Biochemist: A tyrosine on a target strand meets two phenylalanines of our nanobody. The target is a DUF7448 domain-containing protein from Staphylococcus.

Its sequence is: MYNNYKKFEEIKEEILYKRVTAWTDETLILDDGTVIEIVESEQDCCARAGGIWSNVKLDALITNVKIENEITRPILEDYPDDETESLATVVLYHNQNPIAQGSCYADAGNSDFYYSVCSLKIKDIHYPVVKHG

The starting nanobody is: QVQLVESGGGLVQAGGTLKLSCAASGSTISTLFLAWYRQAPGKQRELVASIGRSGSAAYADSVKGRFTISKDNAENTLYLRMNSLKPEDTAVYYCKAFSPFGADGTHYWGQGTQVTVSS

A model of the two together, with the target as the first chain:
Amino acid sequence: MYNNYKKFEEIKEEILYKRVTAWTDETLILDDGTVIEIVESEQDCCARAGGIWSNVKLDALITNVKIENEITRPILEDYPDDETESLATVVLYHNQNPIAQGSCYADAGNSDFYYSVCSLKIKDIHYPVVKHG
Amino acid sequence: QVQLVESGGGLVQAGGTLKLSCAASGSTISTLFLAWYRQAPGKQRELVASIGRSGSAAYADSVKGRFTISKDNAENTLYLRMNSLKPEDTAVYYCKAFSPFGADGTHYWGQGTQVTVSS
Repeated sequence: MYNNYKKFEEIKEEILYKRVTAWTDETLILDDGTVIEIVESEQDCCARAGGIWSNVKLDALITNVKIENEITRPILEDYPDDETESLATVVLYHNQNPIAQGSCYADAGNSDFYYSVCSLKIKDIHYPVVKHG
Repeated sequence: QVQLVESGGGLVQAGGTLKLSCAASGSTISTLFLAWYRQAPGKQRELVASIGRSGSAAYADSVKGRFTISKDNAENTLYLRMNSLKPEDTAVYYCKAFSPFGADGTHYWGQGTQVTVSS
């Protein structure tokens, strides 16, 4: 089964000018019932992706969302070309103030031979945050 | 700071079974992404198995169907059950935890436990 994807920026159509009313490590729930999940939307073999929400401030109006702090780095210091990961943070804003952070990662398994994708999911649509492999 | 201590390694005959444990301290494992790696002499360290926060597991092809990763959040311990062991499974096995929390994610490694599989 293939996942439905949209470009990350299109998530704004679903979340701007709404408020977070509840959350768990992997989900945000908005005031209109929208559920935003951090998911491993693609994975192969031993590659993994995922993330965690943190620093969530309830009931603030969402005025922007960005992917920030994108880095790619080794997992194994002794073999820096052979196993690497990509990291990124999704930040929800009220004006200039961060109101939620989604710390996301993706790796490509042994020898970076495989692949994974971390996405935000709303209903059946995936908005990719970070990919590797 | 997360600290990880592996145990359960040893010498076993081919076809045998071992169960490795990794006791964590300094953080609860329920918030961590956990994995087992191994390193055979003269080889690079390789991923063996990983387990997500919800308990979903992924395996390297070389161990799939023979090894089982699991965790017990209440005991703050990660496990690797290894069945049908082969001489090529001989390696030092390392527990790894990844905390994506904060600005930069952090990987934590144990000191390793030796597994030796004789023919």

Structural biologist: That is the target's Tyr105, against the binder's Phe33 and Phe98, numbering sequentially along each chain rather than by an antibody scheme. All structures and outcomes here are computed, not measured. Each mutant is compared with the parent sequence, the best design so far.

Biochemist: What does Gly52→Ser do in CDR2?

Structural biologist: It ranks about the same. Serine, like glycine, only grazes the target's Arg48, and binder Ser56 loses a hydrogen bond to that arginine. Glycine stays.

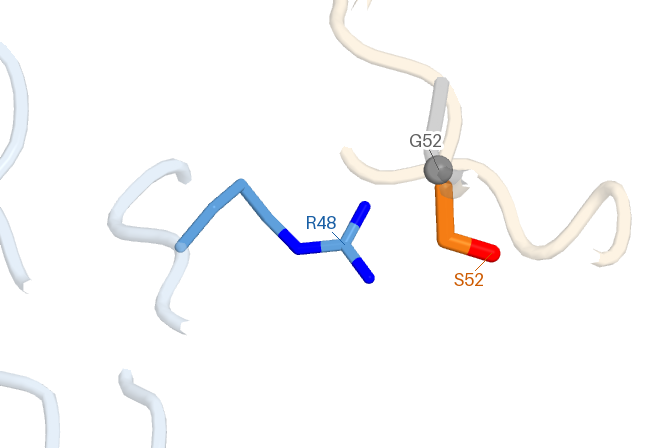
Gly52→Ser near target Arg48, with the old side chain in gray, the new in orange and target residues in blue. Here and below, any dashes link polar atoms that lie close in one sampled model; the text counts only contacts that most of the models share.

Biochemist: And next door, Arg53→Glu?

Structural biologist: That is expected to hurt. The arginine forms salt bridges with the target's Asp25 and Glu26, whereas glutamate probably repels this acidic loop. Binder Pro100 also loses its backbone hydrogen bond to target Ser103.

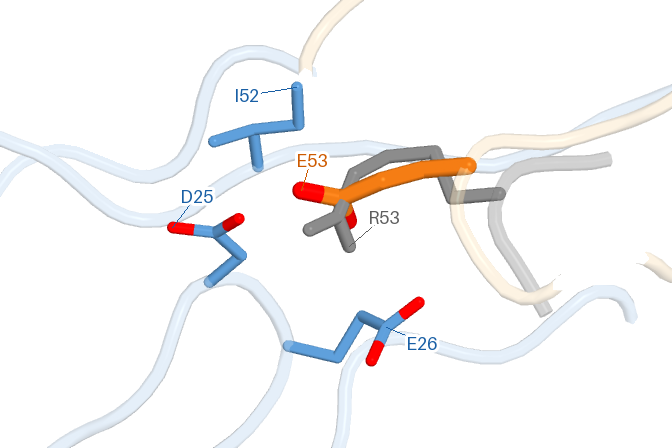
Arg53→Glu with target Asp25, Glu26 and Ile52.

Biochemist: What about Ala58→Pro, also in CDR2?

Structural biologist: It is predicted to bind more weakly. Proline rests against target Arg48, which alanine only brushes, but binder Ser56 loses a hydrogen bond to Arg48 and binder His107 leaves target Ile75. Those losses may outweigh the gain.

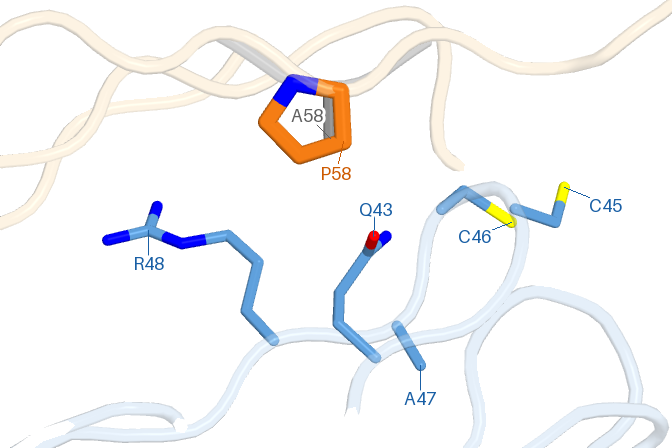
Ala58→Pro with target Gln43, Cys45, Cys46 and Arg48.

Biochemist: How does Gly52→Trp fare?

Structural biologist: It ranks worse. Tryptophan lies against the target's Arg48 and Ala49, and binder Ala58 now meets Arg48 too. The added contacts don't explain the result; perhaps the ring is too bulky here.

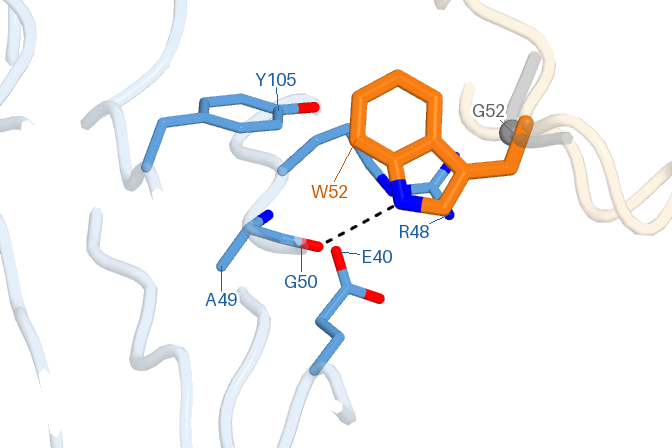
Gly52→Trp with target Glu40, Arg48, Ala49 and Tyr105.

Biochemist: And Arg53→Tyr?

Structural biologist: This change is predicted to weaken binding. Tyrosine contacts target Glu26 and Ile52, and binder Ser50 gains a hydrogen bond to target Arg48, but the salt bridges disappear. Together with the glutamate mutant, this suggests that positive charge matters here.

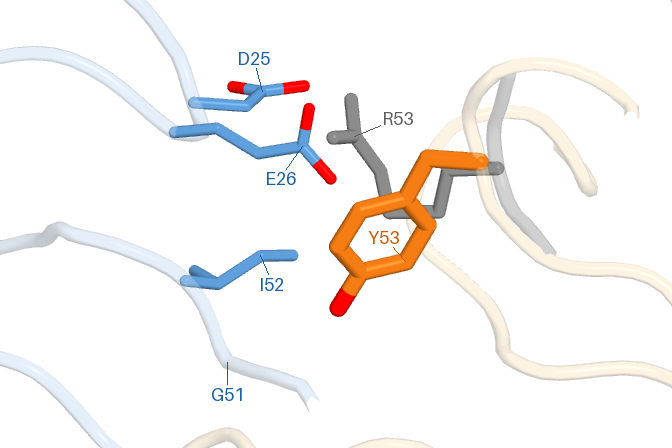
Arg53→Tyr with target Asp25, Glu26 and Ile52.

Biochemist: In CDR3, what comes of Phe98→Glu + Gly105→Leu?

Structural biologist: The mutant is predicted to bind far worse, and it docks differently. Residue 98 leaves target Tyr105 for a salt bridge with Arg73, close to the like-charged Glu85. Leucine loses glycine's backbone hydrogen bond to target Arg73 and finds no lasting partner. Either change could be responsible.

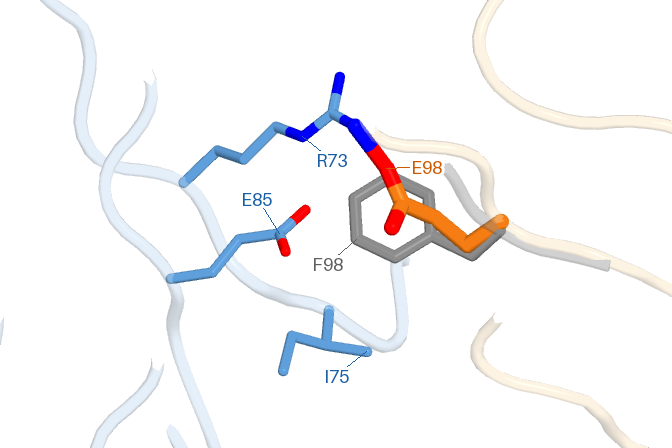
Phe98→Glu with target Arg73, Ile75 and Glu85, the old binder laid onto the new pose.

Biochemist: What about Phe33→Val in CDR1?

Structural biologist: It is predicted to bind more tightly and becomes the parent sequence. Valine gives up target Gly51 but keeps Tyr105, which binder Pro100 now also reaches. The smaller hydrophobic side chain may let CDR3 settle against the tyrosine.

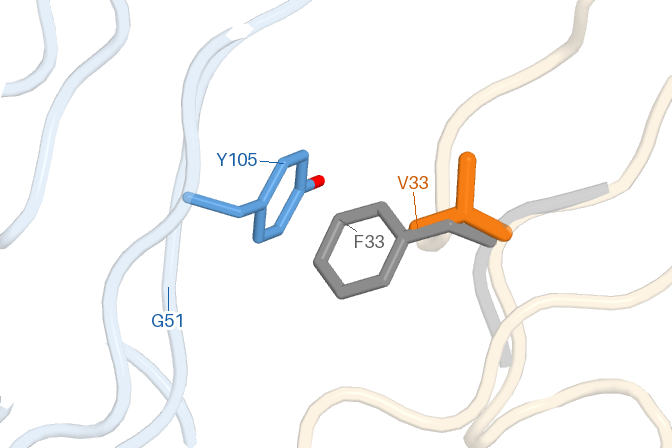
Phe33→Val with target Gly51 and Tyr105.

Biochemist: And Phe98→Arg?

Structural biologist: That ranks far worse. The nanobody shifts, with arginine away from target Tyr105 and against the positively charged Arg73. It hydrogen-bonds to the backbone of target Pro74 and Ile75 and pairs with Glu77, which apparently cannot replace the aromatic contact.

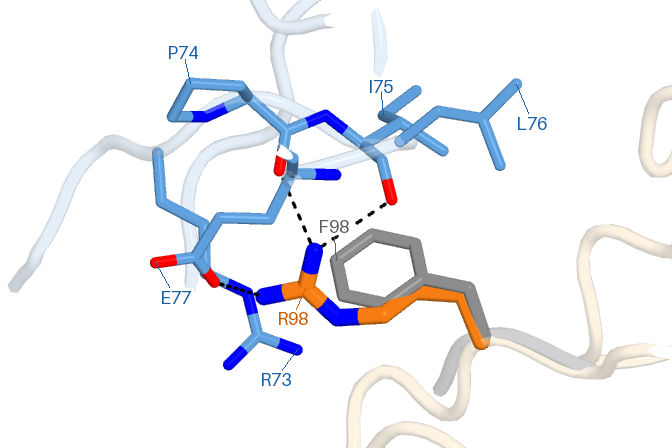
Phe98→Arg with target Arg73, Pro74, Ile75 and Glu77, the old binder laid onto the new pose.

Biochemist: How about Phe98→Met?

Structural biologist: It too is predicted to bind far more weakly. The pose changes, and methionine lies on target Arg73 and Ile75 instead of Tyr105. Hydrophobicity alone seems insufficient; the flat, rigid ring may hold the nanobody in position.

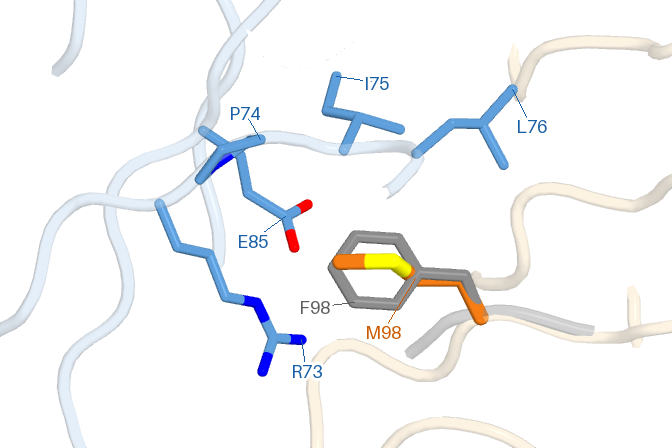
Phe98→Met with target Arg73, Ile75 and Glu85, the old binder laid onto the new pose.

Biochemist: What does Tyr59→Phe + Gly105→Ser do?

Structural biologist: Predicted binding is about the same, so neither is kept. In CDR2, either ring at 59 only skims target Cys45 and Cys46. Serine retains the backbone hydrogen bond to target Arg73 and adds another through its side chain, while binder Arg53 gains packing against target Glu26, all without evident benefit.

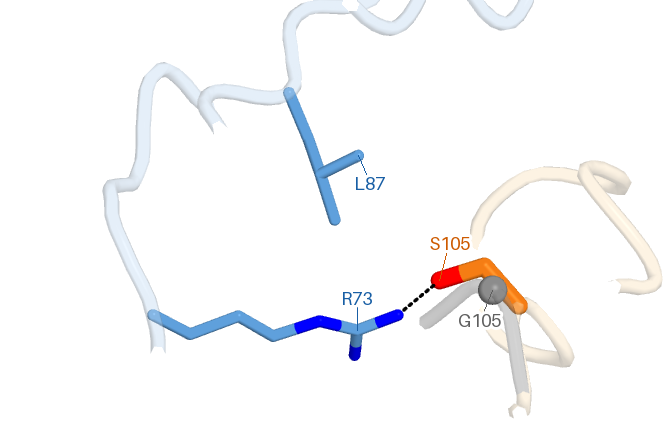
Gly105→Ser with target Arg73 and Leu87.

Biochemist: And Ser50→Ala + Gly105→Glu?

Structural biologist: The pair ranks far worse. In the parent sequence, Ser50 of CDR2 rests on target Arg48, and Gly105 bonds to target Arg73. The mutant cannot be placed reliably, so I can neither describe its contacts nor single out one change.

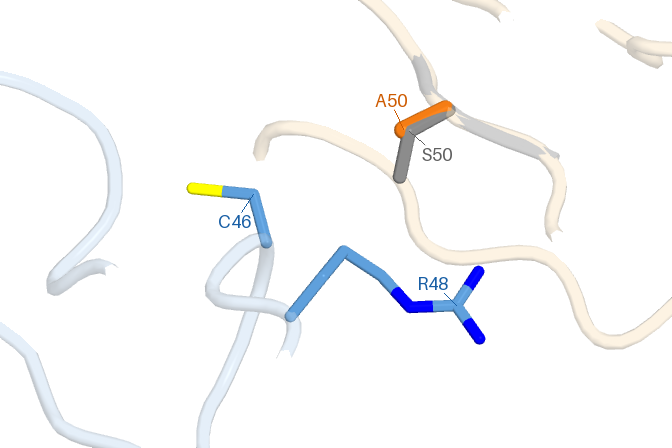
Ser50→Ala with target Cys46 and Arg48, the mutant laid onto the earlier design's pose.

Biochemist: What about Phe101→Tyr in CDR3?

Structural biologist: It ranks roughly level, and phenylalanine stays. Both rings sit against target Ile52 and Ser54, and the hydroxyl appears to add nothing.

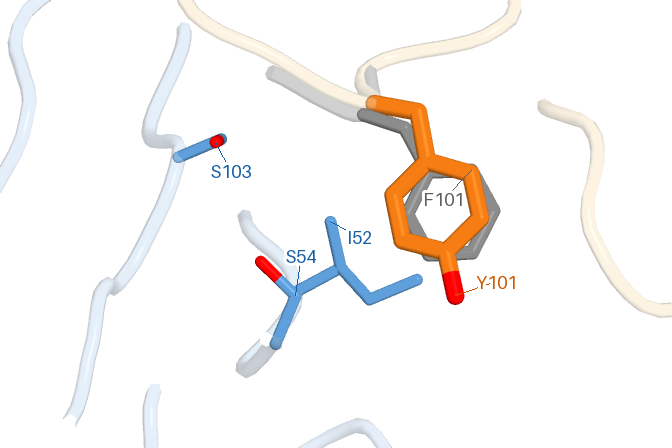
Phe101→Tyr with target Ile52, Ser54 and Ser103.

Biochemist: How does Gly52→Leu fare?

Structural biologist: It is expected to help and joins the parent sequence. Leucine packs against target Arg48, which glycine hardly reaches, and binder Ala58 does likewise. Arginine's hydrocarbon stem offers a surface for such packing. Since tryptophan also makes these contacts, size or shape probably decides: serine may be too small and tryptophan too large.

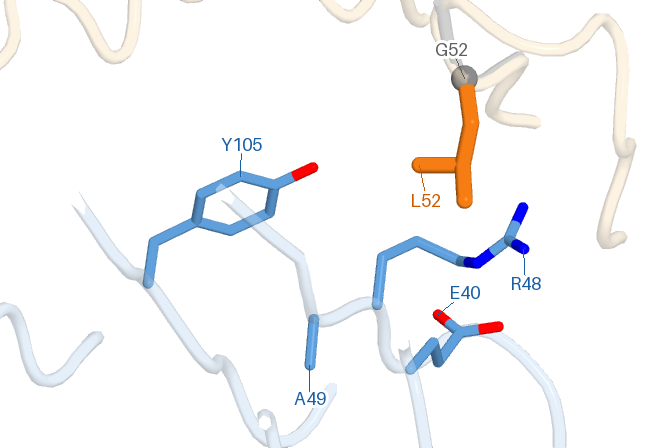
Gly52→Leu with target Glu40, Arg48, Ala49 and Tyr105.

Biochemist: With that leucine in place, what does Phe98→Arg do?

Structural biologist: Again it is predicted to bind far worse, in an altered pose. Arginine trades target Tyr105 for Glu77 and the backbone of Pro74 and Ile75, still crowding the like-charged Arg73. The CDR2 change doesn't compensate.

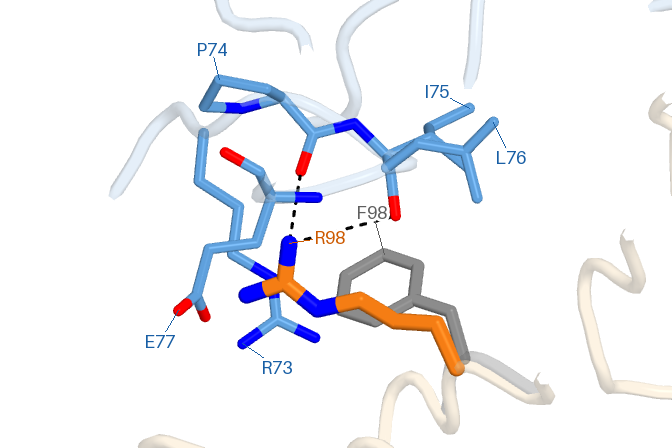
Phe98→Arg with target Arg73, Pro74, Ile75 and Glu77, the old binder laid onto the new pose.

Biochemist: And Ser50→Asn + Phe101→Leu?

Structural biologist: Together they are predicted to strengthen binding, and both are carried forward. Asparagine keeps serine's packing on target Arg48, and its longer amide side chain adds hydrogen bonds to Arg48 and the Cys46 backbone. Leucine holds target Ile52 but loses Ser54. The new bonds are a plausible cause, though neither change is seen alone.

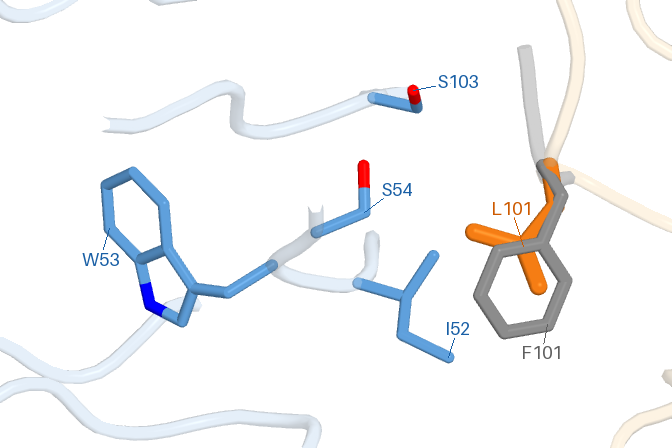
Phe101→Leu with target Ile52, Trp53, Ser54 and Ser103.

Biochemist: What about Ser99→Lys in CDR3?

Structural biologist: It ranks about the same and isn't kept. Neither residue has a lasting target contact. A backbone hydrogen bond to target Arg73 passes from binder Asp104 to Ala103, while binder Val33 and Leu101 lose touch with target Tyr105 and Ile52, respectively.

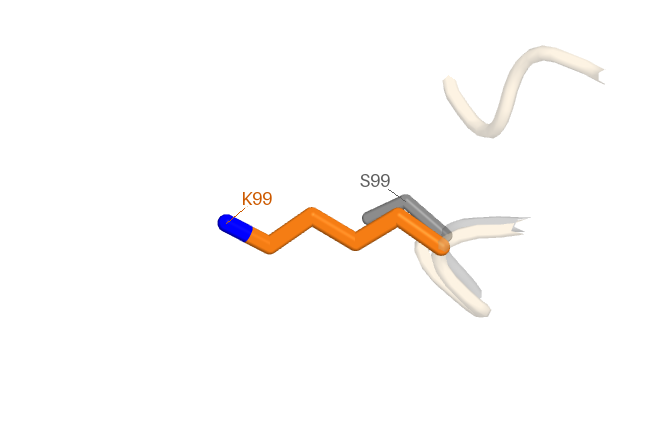
Ser99→Lys, with no target residue close enough to be drawn.

Biochemist: Which design is best overall?

Structural biologist: The one carrying Phe33→Val + Ser50→Asn + Gly52→Leu + Phe101→Leu. It ranks far better than the start, and its interface is predicted with confidence.

Its sequence is: QVQLVESGGGLVQAGGTLKLSCAASGSTISTLVLAWYRQAPGKQRELVANILRSGSAAYADSVKGRFTISKDNAENTLYLRMNSLKPEDTAVYYCKAFSPLGADGTHYWGQGTQVTVSS

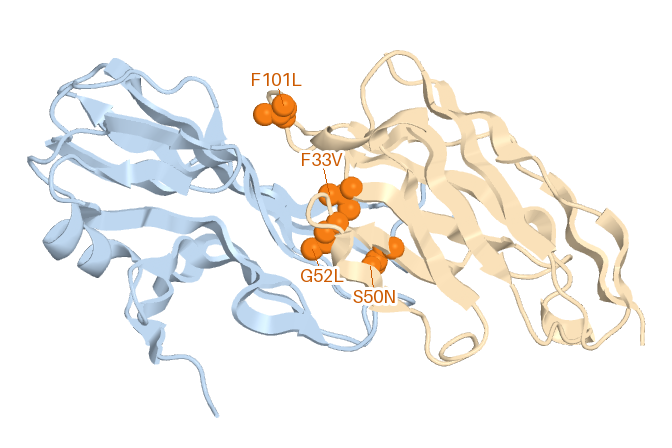
The final complex, with the target pale blue, the binder pale orange and side chains that differ from the start as orange spheres.

Biochemist: So what does this target want from a binder?

Structural biologist: Around the target's Tyr105, the predictions favor a hydrophobic cluster of binder Phe98, Pro100 and a compact valine at 33. Around target Arg48, they favor a medium-sized hydrophobic residue at 52, with hydrogen bonds from binder Ser56 and probably Asn50. The target's Asp25 and Glu26 are best met by arginine at 53. Phenylalanine, tyrosine or leucine at 101 can cover target Ile52, and glycine or serine at binder position 105 preserves the backbone bond to target Arg73.

Other contacts persist but are never varied: binder Tyr37, Arg45 and Trp109 surround target Leu76, binder Leu47 meets Cys46 and Asn110, and binder His107 meets Ile75 and Glu85.

The predictions argue most strongly against replacing Phe98, and also against removing the positive charge at 53, or placing tryptophan at 52 or proline at 58. Leucine and glutamate at 105 are suspect, though each appears only alongside another change. Extra contacts alone don't ensure tighter predicted binding.